Sequence changes in a two-helix minibinder against a diguanylate cyclase

The most distinctive feature of the site studied here was a phenylalanine on a target helix, against which one helix of the binder laid a run of lysine and leucine side chains. The target was a diguanylate cyclase from Acidithiobacillus, possibly a single domain of it. No binding experiment was performed: the structures and the outcomes described below are all computed.

Target sequence: MTAQSQTETYAHQNDASQVDTSPYLADLVNFYEAWKSFWQLWLREHLQGRPLPRQAEQDVLQSLHTPESRIPEARRVFWQDLQKSYHNILQRLQDLNFNEEPANNLFAVMNAAEALERQCFDEIVAFSRNLGEVDPLTGLLNRRRMEEDLCREQALVDRGASAFIAMLDVDHFKSFNDRFGHLNGDLVLKELSRRLYSALRPYDGLYRYGGEEFLTIFPQMHKSCALLTAQRLCQKIASAPFPLEQHAPVQVTISIGITSLLPNVPSHERIAIADAALYQAKHEGRNQARLLP
Starting binder sequence: MDDDDDDDKNIADKLEKLYKKYYKIKKKLKKVLKKILDKEKNDDDDDDDDSSKYSKFYIQVILTLFEKLMQSFLDDLKAILS

The predicted pose of the binder on its target:
């Protein structure tokens, strides 16, 4: 899952595929609808000893031959497997036709049909969950996914692991939007996300926490490294101007509050400590990091 | 708790609930169909036309219930995804 997760959440310009993901869900629903019509008709005709009209079979086949451009690359293996499952059912139906023991063979086919339905529904659910975990503006994981990952990291900390979390905020973002407009504000958030992502280790977590707020999870990190890492992030963000639409590039900075996760302390309480550290960083001049125990 | 978690119900969670409800009902209908077909298999159909008529009637009722269930599921699926 890691390669797919990294591909789906990172700023390698998967924006077009995410904007087009509605067609994929529609294609899955269209497949189910064609399958439903075929299966209902087959059941009714078979139990009455009548032949199946071939058009219904072809409608399912057509729904499965979706152009490659409409299927996200990460989902093509699933789509191929769905096609194989349908063809397997067609073979079983051909073997079943006018069989002398229809009950036993029918339920074997019904079980295969249920497996096909389950395969389709599992994909619809998985893809919908993935869409519900990614922030559409930045491509970063969203707050819902952050809460899940934080729960997992907290469990490791409860068992003796060391981890830190940091809350990040864009300095003067309201004033920026007032001066440059919200479209340029969105550009800043997108570029910030790209810079933060490139500056973090592969196993670090990076999430959009709110409008201009971001959260990082640093697994397996010592206190001596935590503040230095946060300070390096601040320096990296400040080091090059942010490109804008219809304006010269401008300097944008962030402030960071960082704290450790603690054994058997609810992670939301540690987020509050990171937020307090962030407030301190802002009060003491911005463009800096502060650590609170 | 954030509003996103509680008020902004996850589409995937809604779909999982819908599927569980659908599958539970479908499983019951499948079990009833199996009983009807097993009963027809065991019946001696030489002299009992009335028994055959009842089996065909019950099979048609069960097929109608499958069809209504699957259509209701499709309609709900489309509503959640719309």

That phenylalanine is F107 of the target. In the starting model it was met by K30, L33, K34 and L37 of the binder's helix 1, with the target's M110 alongside. Acidic target residues, E114 and E117, lay next to this greasy patch and faced the binder's K30, K26 and Y22. The binder's helix 2 covered a second stretch of the target, where L63 packed on L43 and L47, E67 paired with R44, and F73, L74 and L77 lay over Y32, V29 and their neighbours. Each variant below carried two changes and was compared with the parent, meaning the best design up to that point.

1. The first variant combined K26→M in helix 1 with F66→Q in helix 2. The predicted effect on binding, judged against the parent, was an improvement, and both changes were carried forward. K26 had formed a salt bridge with the target's E117, whereas M26 came only marginally near Q40. F66 had packed on the target's M110, and Q66 instead hydrogen-bonded to Q40. The binder's Y22 also moved its hydrogen bond from the target's E117 to K36. A polar side chain plausibly suits the target's polar Q40, but the lost salt bridge argues the other way, so the contacts explain the gain only in part. The two changes were not separated.

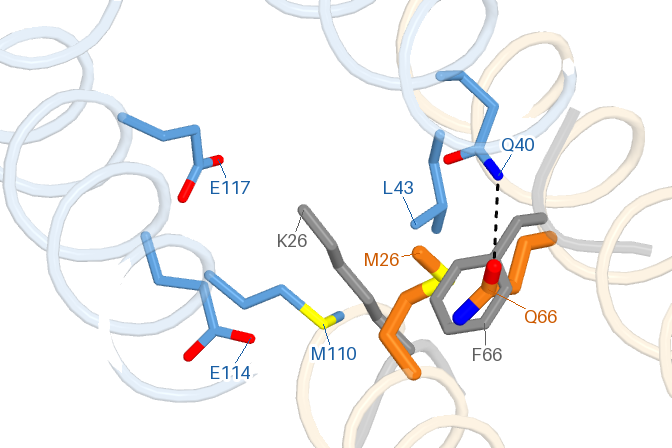
Close-up of K26→M and F66→Q, with the old side chains in gray, the new ones in orange and the target's Q40, L43, M110, E114 and E117 in blue. The close-ups each come from a single predicted structure, whose polar contacts are dashed; the description keeps to bonds found in a majority of the models.

2. The next variant paired D8→S, in the loop before helix 1, with L77→I in helix 2. Relative to the new parent, it was predicted to weaken the association with the target, and the parent was retained. Residue 8 had no steady contact with the target before or after. L77 had packed on the target's V29, Y32 and F121, while I77 kept only F121. Isoleucine is as greasy as leucine but differently branched, so a poorer fit to this pocket may account for the loss.

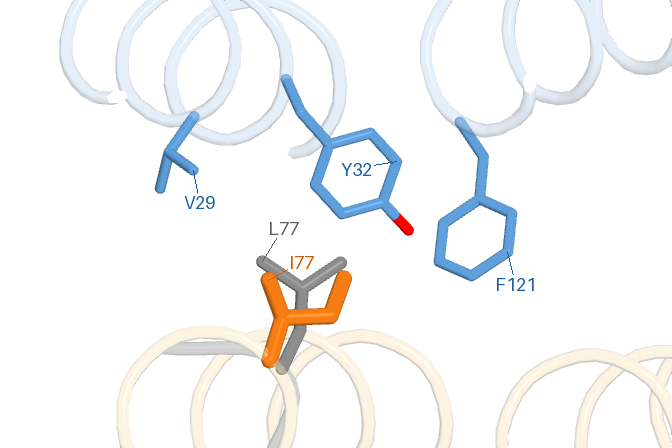
Close-up of L77→I, with the target's V29, Y32 and F121.

3. D38→I, near the end of helix 1, was then combined with L74→F in helix 2. On the target this was a probable improvement by the model's estimate, and both changes entered the parent. D38 had come only loosely near the target's A103, while I38 packed on F107. F74 kept the neighbours of L74, namely the target's Y32, E33 and K36. Y22 returned to E117, and the binder's Y23 gained a hydrogen bond to the target's E114. Exchanging a charged side chain for a greasy one beside F107 is a likely contributor, although the share due to L74→F is unknown.

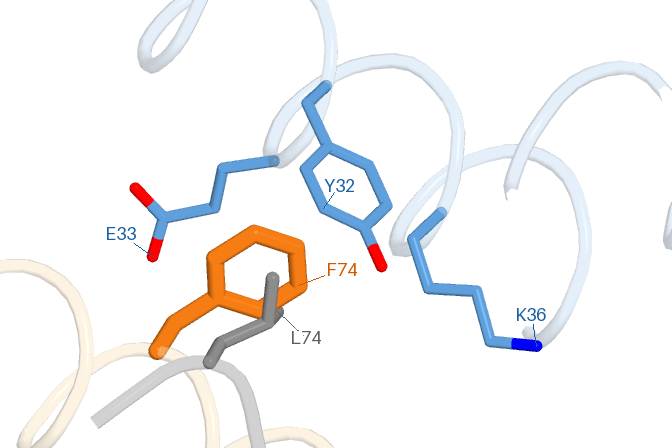
Close-up of L74→F, with the target's Y32, E33 and K36.

4. D8→P in the leading loop was joined to N42→K at the end of helix 1. Against the parent, this variant was predicted to tie on affinity, and neither change was kept. Neither position had a steady contact with the target before or after, which probably explains why even a change of charge at both went unnoticed.

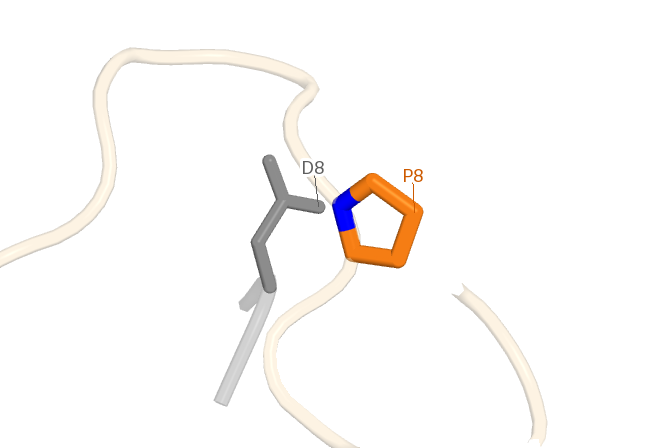
Close-up of D8→P, where no target residue is close enough to be drawn.

5. E16→L in helix 1 was tested with L63→Y in helix 2. The model had this pair greatly weakening the interface with the target, and the parent stood. L16 still packed on the target's V125, as E16 had. Y63 still packed on the target's L43 and R44 and added a hydrogen bond to the backbone of L43. Elsewhere, however, Y22 lost its contacts with the target's E117, and Q60 lost its hydrogen bond to R44. The bulkier tyrosine may have disturbed these neighbours, but E16→L cannot be excluded as the cause.

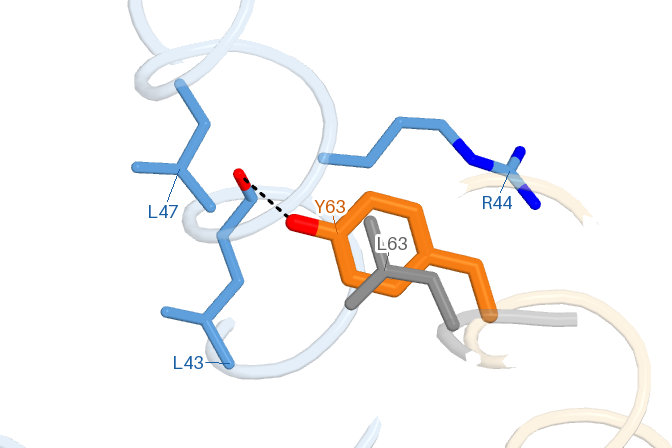
Close-up of L63→Y, with the target's L43, R44 and L47.

6. The same leucine was next shortened, L63→V, together with K56→Q at the start of helix 2. The predicted effect on binding, judged against the parent, was neutral, and the parent was unchanged. V63 kept its packing on the target's R44 but lost L43. K56 had made no steady contact, and Q56 only grazed the target's L47. Valine is smaller than leucine but still greasy, which may be enough at this position.

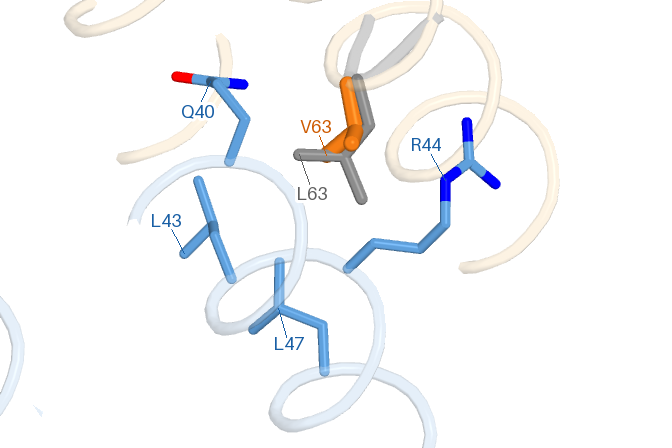
Close-up of L63→V, with the target's Q40, L43, R44 and L47.

7. K27→R in helix 1 accompanied T64→D in helix 2. Relative to the parent, the pair was not predicted to alter the association with the target, and it was not carried forward. Residue 27 had no steady contact with either side chain. T64 had hydrogen-bonded to the target's R44, and D64 formed a salt bridge with it. Since the binder's E67 already paired with R44, a second acid may have had little to add.

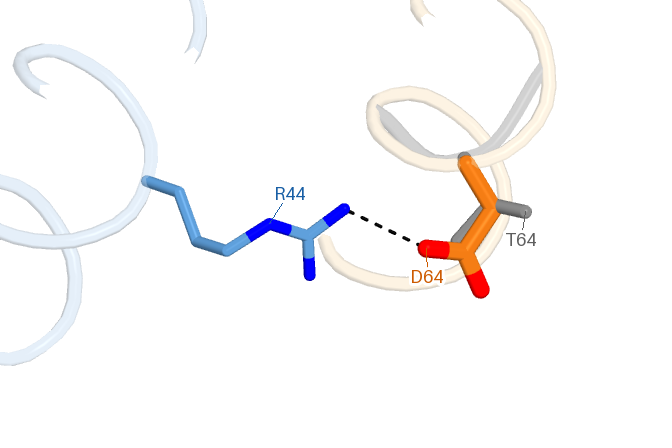
Close-up of T64→D, with the target's R44.

8. D8→P and K56→Q, each tested earlier with a different partner, were brought together. On the target this was a probable wash, by prediction, and the parent stayed as it was. P8 again had no steady contact, and Q56 again only skimmed the target's L47. Both positions appear to lie too far from the main contacts for their chemistry to matter much.

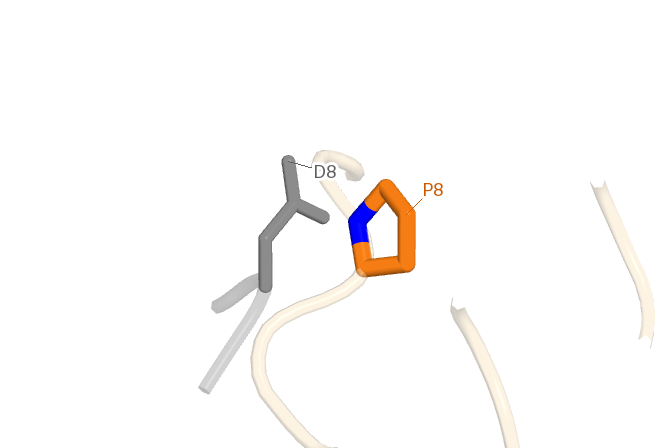
Close-up of D8→P, with no target residue near enough to be drawn.

9. K34→P in helix 1 was combined with L63→A in helix 2. Against the parent, this variant was predicted to lose heavily on affinity, and it was set aside. K34 had packed on the target's F107, and L63 on L43 and R44. The model found no reliable placement for the variant, so no new contacts can be described. Proline commonly breaks a helix when placed within one, which is a likely cause, though the loss of bulk at position 63 may have contributed.

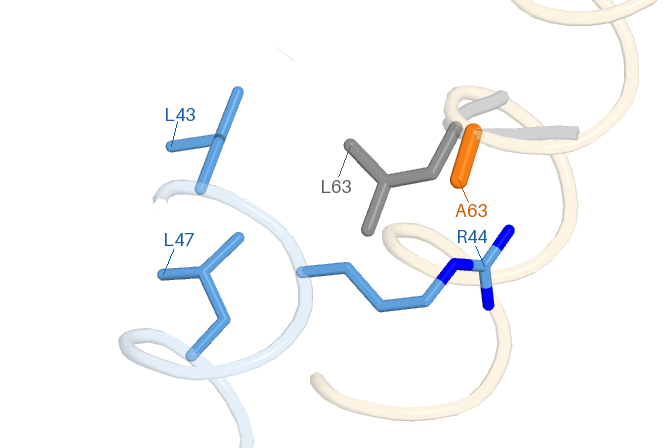
Close-up of L63→A, laid onto the earlier design's pose, with the target's L43, R44 and L47.

10. Two helix 2 positions were changed at once, E67→Y and F74→H. The model had the pair weakening the interface with the target severely, and the parent remained. E67 had packed on the target's Q40 and formed a salt bridge with R44, and F74 had packed on Y32, E33 and K36. The variant's position on the target could not be predicted with confidence. Tyrosine cannot supply the negative charge that R44 had faced, a plausible reason, but the effect of histidine at 74 was not isolated.

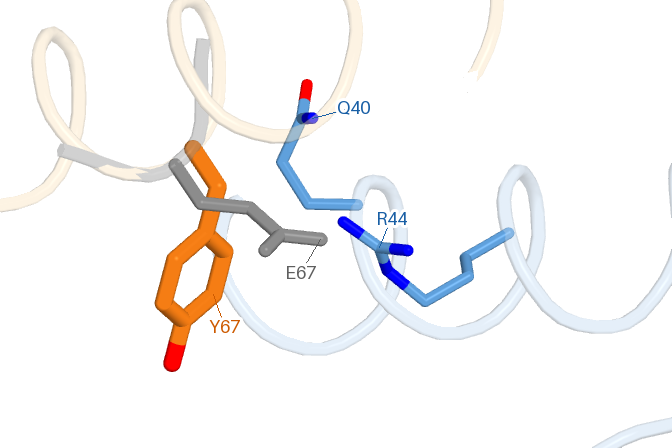
Close-up of E67→Y, laid onto the earlier design's pose, with the target's Q40 and R44.

11. Y23→M in helix 1 was tested with L63→V, seen once before. The predicted effect on binding, judged against the parent, was neutral, and neither change was adopted. Y23 had both packed on and hydrogen-bonded to the target's E114, and M23 kept only the packing. V63 again held R44 but not L43. Q60 also lost its hydrogen bonds to the target's R44 and Q48. The binder's K30 still faced E114 with a positive charge, which may be why the tyrosine's hydrogen bond could be spared.

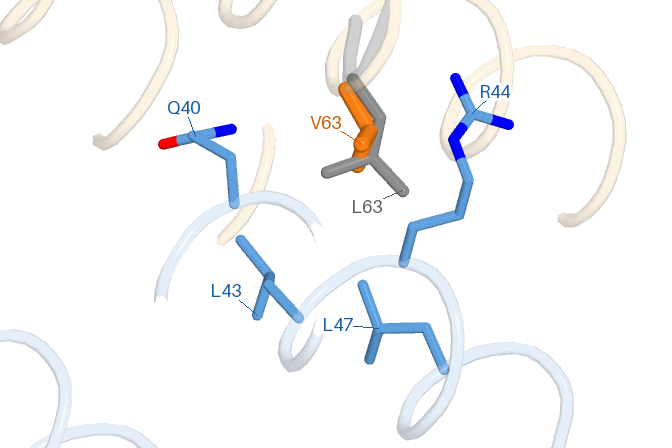
Close-up of L63→V, with the target's Q40, L43, R44 and L47.

12. A12→N, near the start of helix 1, was joined to L33→F in the middle of the same helix. Relative to the parent, the pair was predicted to weaken the association with the target strongly, and it was dropped. A12 had packed on the target's R129, while L33 had only brushed L43, L47 and M110. The model gave no trustworthy pose for the variant. Both new side chains are larger than the old, so crowding is possible, but nothing shows which change was responsible.

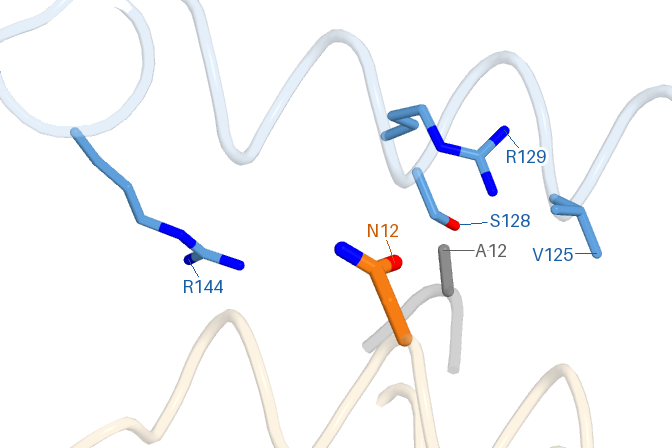
Close-up of A12→N, laid onto the earlier design's pose, with the target's V125, S128, R129 and R144.

13. Y22→E was combined with L33→I, both in helix 1. On the target this was a probable and severe impairment, by prediction, and the parent was kept. Y22 had packed on and hydrogen-bonded to the target's E117. E22 gave up both contacts and formed a salt bridge with K36, while I33 packed more firmly on L43 and M110. An acid placed near the acidic E117 would be expected to be unfavorable, which may outweigh the contacts gained.

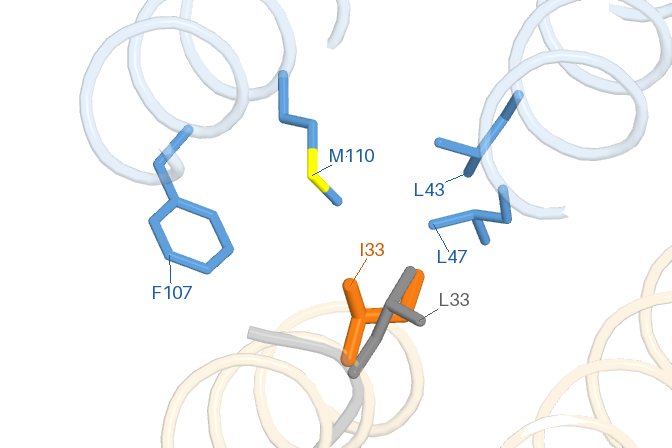
Close-up of L33→I, with the target's L43, L47, F107 and M110.

14. Y23→G in helix 1 was paired with L81→A at the end of helix 2. Against the parent, this variant was predicted to lose on affinity by a wide margin, and it was not kept. Y23 had contacted the target's E114, and L81 had lain at the edge of L25, V29, I124 and S128. No dependable pose was obtained. Glycine loosens helices and offers no side chain, a likely reason given that methionine was tolerated at position 23, but the trimmed L81 may also have mattered.

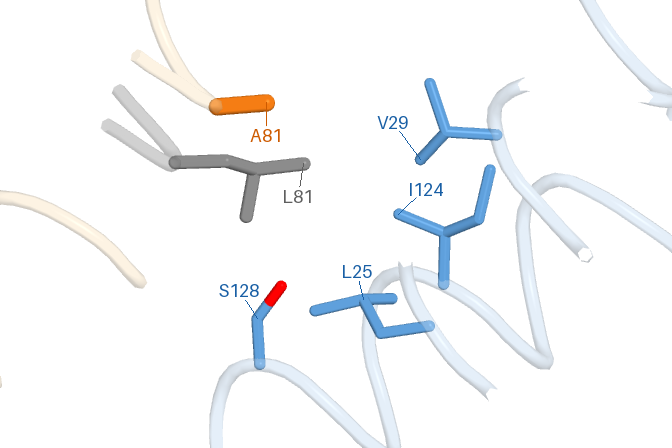
Close-up of L81→A, with the target's L25, V29, I124 and S128.

The best design overall was therefore the parent established by the third variant, which carried K26→M, F66→Q, D38→I and L74→F. It was predicted to bind better than the starting design, with a confidently modelled interface.

Final binder sequence: MDDDDDDDKNIADKLEKLYKKYYKIMKKLKKVLKKILIKEKNDDDDDDDDSSKYSKFYIQVILTLQEKLMQSFFDDLKAILS

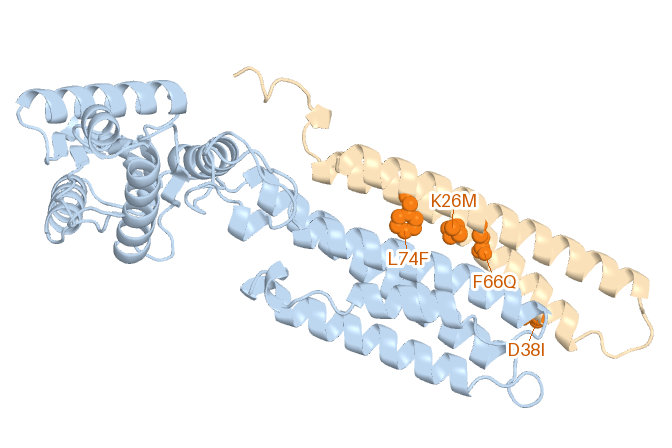
The whole final complex, with the target in pale blue, the binder in pale orange and the side chains that differ from the start as orange spheres.

Taken together, the predictions favor a binder that matches this target's alternation of greasy and charged surface. Around the target's F107, helix 1 should offer greasy side chains, as L37 and I38 do, with K30 kept to face E114. Position 22 favors a tyrosine over an acid beside E117, and position 23 accepts tyrosine or methionine but probably not glycine. On helix 2, position 63 wants a greasy side chain of moderate size: valine was tolerated twice, whereas tyrosine and alanine each appeared in a much poorer variant alongside another change. Position 67 favors an acid facing R44, position 74 a large greasy side chain over Y32, and position 77 leucine rather than isoleucine. A polar side chain at 66 suits Q40, at least in company with M26.

The predictions advise against proline within helix 1, and against altering A12 or L33 without testing each alone, since their changes were never separated from others. Positions 8, 27, 42 and 56 touch the target little or not at all, and the substitutions that tied there suggest freedom to adjust them for other purposes.